# Fitting an antibody to a helix and strand of a methyltransferase

The surface this antibody Fv covered was a helix, a neighbouring strand and the loop joining them, with hydrophobic side chains set among charged ones. It belonged to a probable cobalt-precorrin-6B C(15)-methyltransferase (decarboxylating) from Methanosarcinales, possibly a single domain of it.

Target: MSEIVSVSGGPTKPEIIAVSLSKLGLQDGDRFADVGCGTGSVSIEAARIARNLTIYAIDARKEALLATEANFKSFGIENARVLAGEASELLGSGGSIDSIDCAFVGGTKNIDAILEKLVEKKTRSIVVNAVRIETVVRTIEAMKKLGIFDEVVHISVSRSAPIAGETMFKPENPVYIVVGKKQA

Starting design: VH: EVQLVESGGGLVQPGGSLRLSCAASGFTISFNSMHWVRQAPGKGLEWVASIQPYFDDTSYADSVKGRFTISADTSKNTAYLQMNSLRAEDTAVYYCARFGNPKDEHIVFTFGTGLAYWGQGTLVTVSS VL: DIQMTQSPSSLSASVGDRVTITCRASQSINKYLAWYQQKPGKAPKLLIYSADKLESGVPSRFSGSRSGTDFTLTISSLQPEDFATYYCQQYYKTPYTFGQGTKVEIK

Every structure and outcome here was computed, so effects on binding are plausible guesses rather than measurements. Numbering runs sequentially along each chain. Binder residues are marked heavy-chain or light-chain, and the rest are the target's. Each step was compared with the baseline, the best design up to then.

## The helix and its end

The first step paired heavy-chain F55Y with light-chain Y96D, and predicted affinity decreased sharply. Heavy-chain F55 had rested against K62, L65 and L66, while light-chain Y96 only grazed K73. A hydroxyl may have suited those leucines poorly, but the variant could not be placed reliably, leaving the cause open.

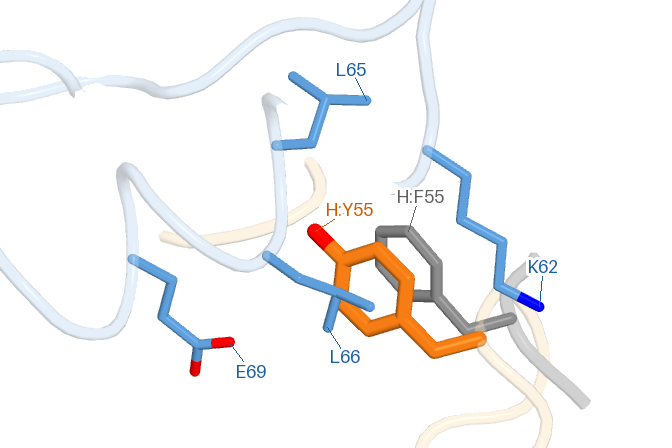
Heavy-chain F55Y near K62, L65, L66 and E69, with the old side chain gray, the new one orange and target residues blue. Each close-up shows one of several predicted models, with close polar atoms joined by dashes; some don't hold up in repeat predictions, and the text doesn't count them.

Introducing heavy-chain F111L and light-chain N30H gave an improvement in predicted binding. The smaller leucine gave up E69 and V82, stayed against F72, K73 and A80, and added a backbone hydrogen bond with N79. The histidine kept the asparagine's bonds to the K73 and S74 backbone and also leaned on G76. Either could have improved the fit, and both entered the baseline.

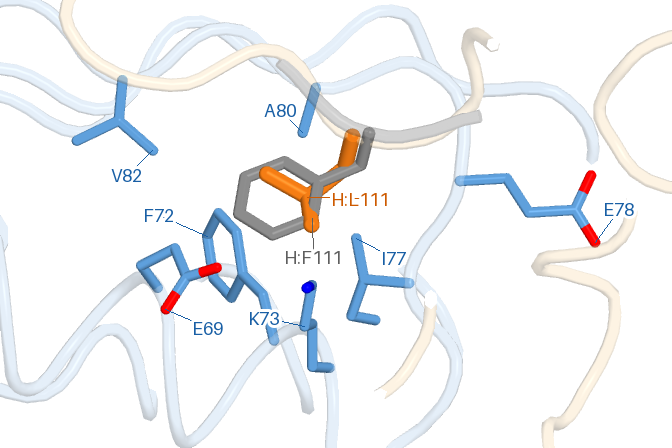
Heavy-chain F111L among E69, F72, K73, I77, E78, A80 and V82.

Heavy-chain Y54L with F55W seemed to hurt modelled binding. The tryptophan covered K62, L65 and L66 as before. The leucine, however, lost the tyrosine's packing and backbone bond to K62 and hardly reached A84. A new salt bridge from heavy-chain D57 to K62 apparently did not compensate.

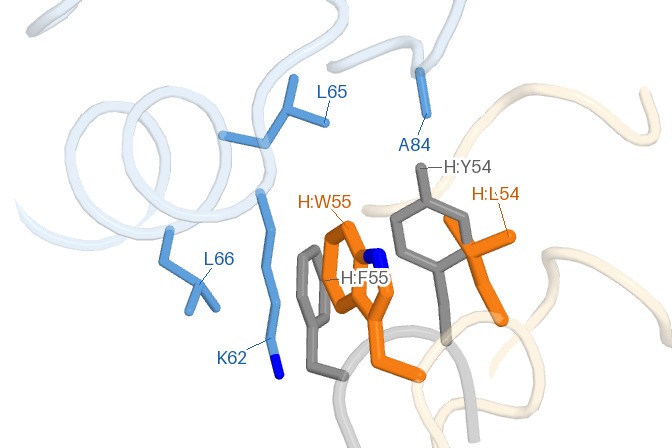
Heavy-chain Y54L and F55W beside K62, L65, L66 and A84.

## Along the strand and its flanks

The heavy-chain H106V and L111V variant was predicted to bind less tightly than the baseline. The histidine had touched L90 and paired with the A84 backbone, and valine did neither. The other valine kept F72 and the A80 backbone bond, but lost the N79 bond and packing against K73 and A80. Both may have been too short.

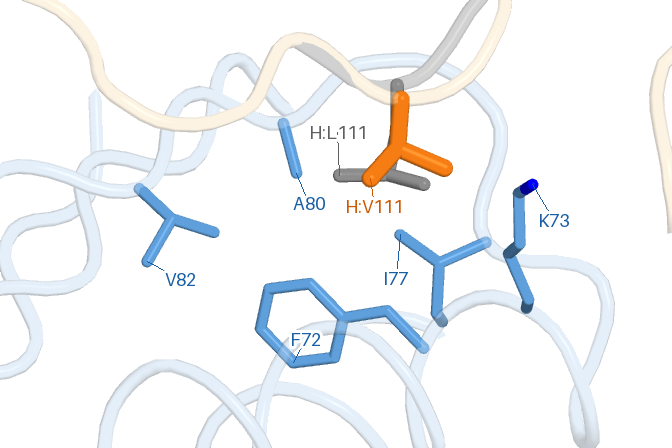
Heavy-chain L111V near F72, K73, I77, A80 and V82.

Heavy-chain V108I and F109K severely compromised computed affinity. Both kept their backbone bonds with V82, and the isoleucine shifted its packing from V82 to L65 and A84. The lysine formed a salt bridge with E69 but surrendered the ring's hold on L66 and V82. That charge pair was probably a poor trade for hydrophobic cover.

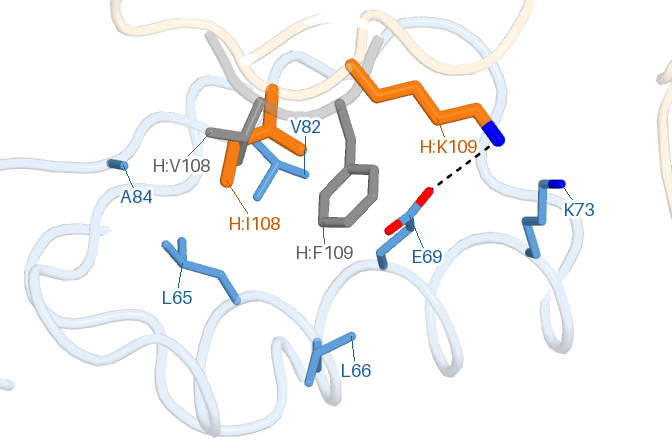
Heavy-chain V108I and F109K with L65, L66, E69, K73, V82 and A84.

With heavy-chain F55D and light-chain Y32F, predicted affinity fell steeply. The aspartate retained only L66 from the phenylalanine's patch, putting a charge beside a greasy side chain. The light-chain ring still lay against K73 and G76 but, lacking a hydroxyl, no longer bonded to the I77 backbone. Both losses plausibly mattered.

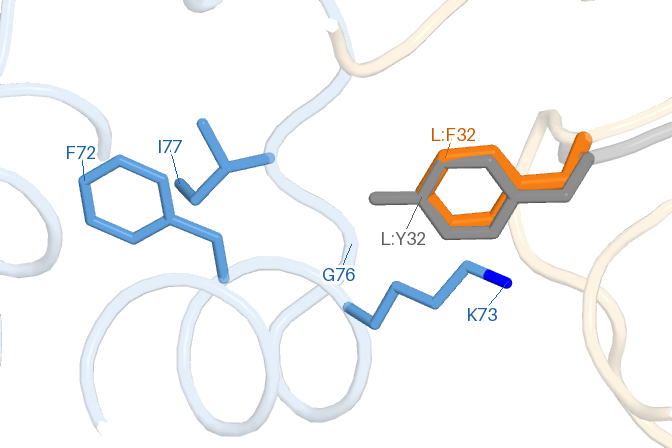
Light-chain Y32F beside F72, K73, G76 and I77.

Bringing in heavy-chain F109I and L111K produced a large decline in expected binding. The original residues had covered L66, E69 and V82, and F72, K73 and A80, respectively. No dependable model of the complex emerged, though a lysine near K73 could have been repelled.

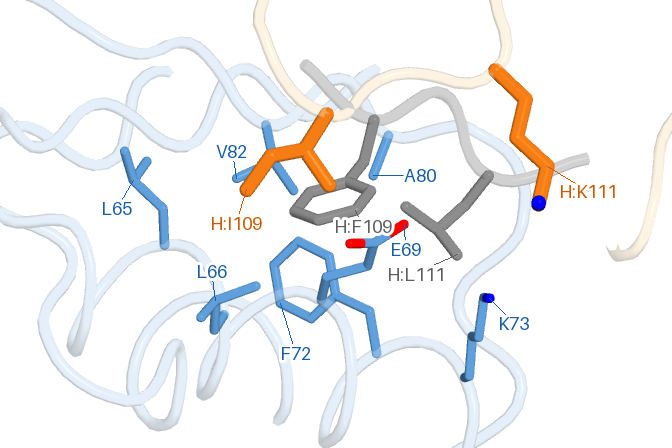
Heavy-chain F109I and L111K among L65, L66, E69, F72, K73, A80 and V82.

Heavy-chain F55N with V108N appeared to hurt predicted binding badly. Polar amides replaced a ring that had covered K62, L65 and L66 and a valine that had sat against V82. Lost hydrophobic contact was a reasonable suspect, but the variant's position was too uncertain to tell.

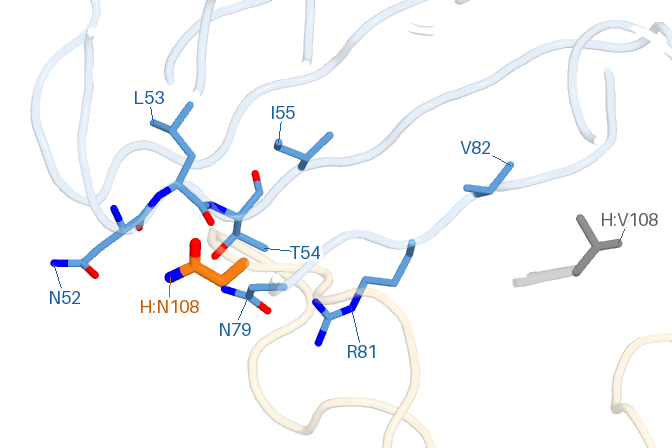
Heavy-chain V108N laid onto the earlier design's pose, with N52, L53, T54, I55, N79, R81 and V82.

## Around the loop and neighbouring surfaces

Judged by the model, the heavy-chain P102Y and light-chain Y32Q variant might well bind more weakly than the baseline. Like the proline, the new tyrosine merely brushed R81. The glutamine preserved the bond to the I77 backbone but lost the ring's contact with K73 and G76, suggesting that the bond alone was not enough.

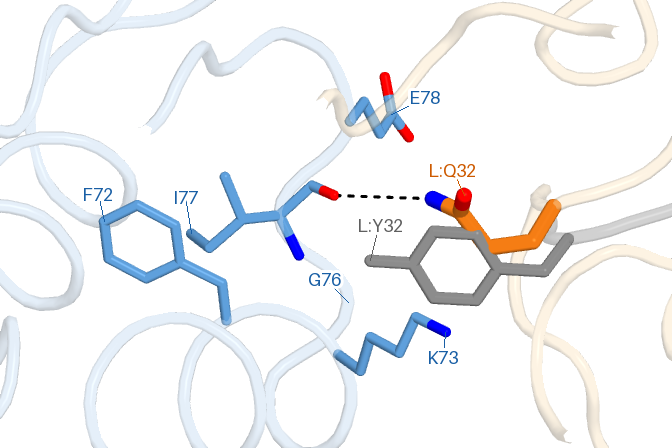
Light-chain Y32Q near F72, K73, G76, I77 and E78.

Heavy-chain Y54W and F55D cut modelled affinity heavily. The original rings had together covered K62, L65, L66 and A84. The variant had no trustworthy placement, so extra bulk and new charge both remained possible causes.

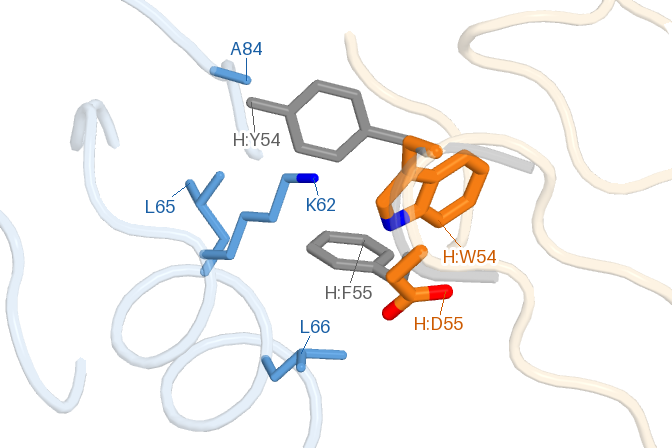
Heavy-chain Y54W and F55D laid onto the earlier design's pose, beside K62, L65, L66 and A84.

For heavy-chain I107L with light-chain Y96R, computed affinity decreased. The leucine lay against R81 and L83 just as the isoleucine had. Light-chain Y96 had hydrogen-bonded to K73 in this baseline, whereas arginine set a positive charge close to that lysine. Repulsion was the likelier explanation.

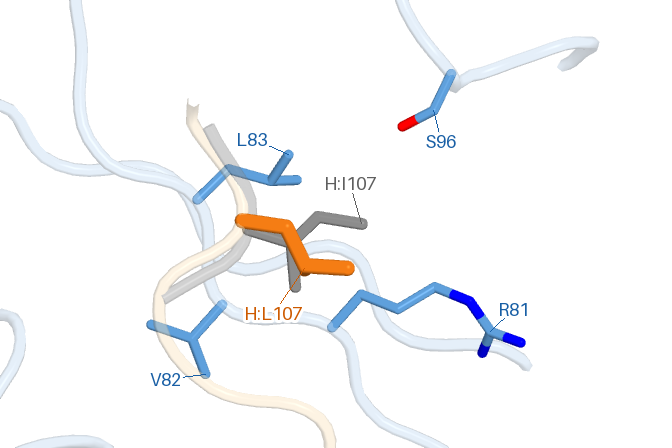
Heavy-chain I107L with R81, V82, L83 and S96.

Adding light-chain H30Q and Y32D brought a steep decline in predicted binding. The glutamine kept G76 and the bond to the S74 backbone but lost the one to K73. The aspartate scarcely reached K73 and abandoned G76 and I77, probably loosening the light chain's grip on the loop.

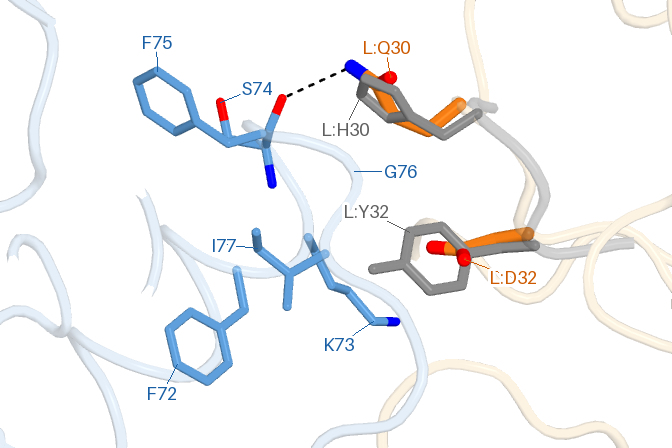
Light-chain H30Q and Y32D beside F72, K73, S74, F75, G76 and I77.

Heavy-chain H106F with light-chain Y92D seemed to harm modelled binding. The phenylalanine reproduced the histidine's contacts with A84 and L90, although nearby heavy-chain D104 lost a hydrogen bond to S96. The aspartate kept its backbone bond to K73 but no longer lay against it, and the opposite charge yielded no salt bridge.

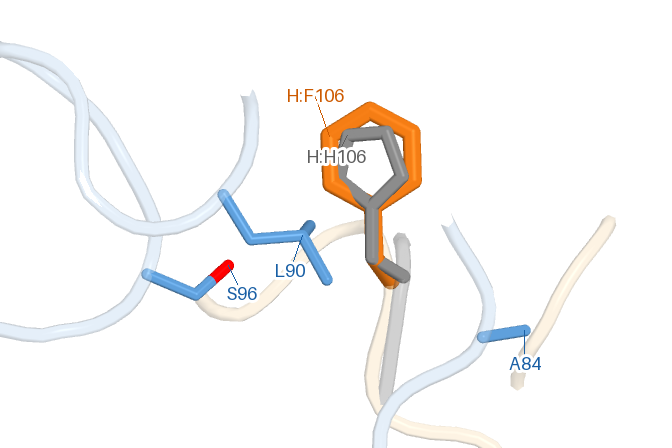
Heavy-chain H106F near A84, L90 and S96.

The heavy-chain T110D and light-chain K31R variant was expected to bind more tightly than the baseline, and both edits were kept. The aspartate, like the threonine, only skimmed A80 and R81. The arginine maintained the lysine's packing and salt bridge with E78. Elsewhere, heavy-chain V108 gained L65, while backbone bonds to N79 and S96 disappeared. Charge matching may have helped, but the contacts did not clearly explain the gain.

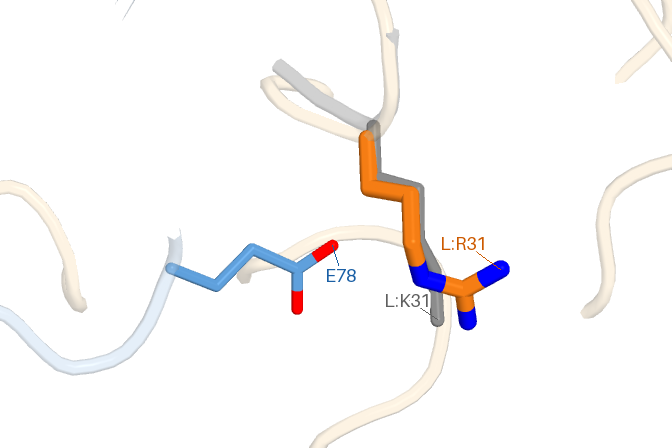
Light-chain K31R beside E78.

## The interface as a whole

The best design carried heavy-chain T110D and F111L with light-chain N30H and K31R. It was predicted to bind far better than the start, with a confidently modelled interface.

Final design: VH: EVQLVESGGGLVQPGGSLRLSCAASGFTISFNSMHWVRQAPGKGLEWVASIQPYFDDTSYADSVKGRFTISADTSKNTAYLQMNSLRAEDTAVYYCARFGNPKDEHIVFDLGTGLAYWGQGTLVTVSS VL: DIQMTQSPSSLSASVGDRVTITCRASQSIHRYLAWYQQKPGKAPKLLIYSADKLESGVPSRFSGSRSGTDFTLTISSLQPEDFATYYCQQYYKTPYTFGQGTKVEIK

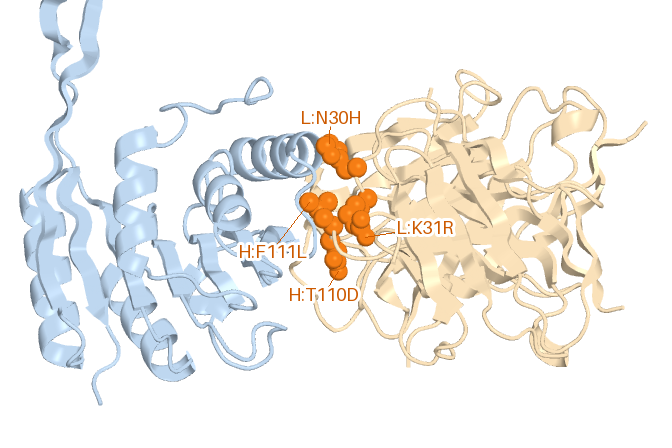
The final complex, with the target pale blue, the binder pale orange and side chains that differ from the start as orange spheres.

Because edits came in pairs, preferences at single positions remained inferences. Along the strand, the predictions favored backbone pairing from heavy-chain H106, V108, F109 and L111 to A84, V82 and A80, backed by hydrophobic side chains at heavy-chain 107, 108, 109 and 111. On the helix, they favored heavy-chain Y54, F55 and F109 as aromatic cover for K62, L65 and L66.

Around K73 and the loop, they favored light-chain tyrosines at 32, 92 and 96, a histidine at 30 bonding to the target's backbone, and an arginine at 31 facing E78. They disfavored designs that put polar or charged groups on the hydrophobic patches, traded packed rings for aspartate, or brought positive charge close to K73.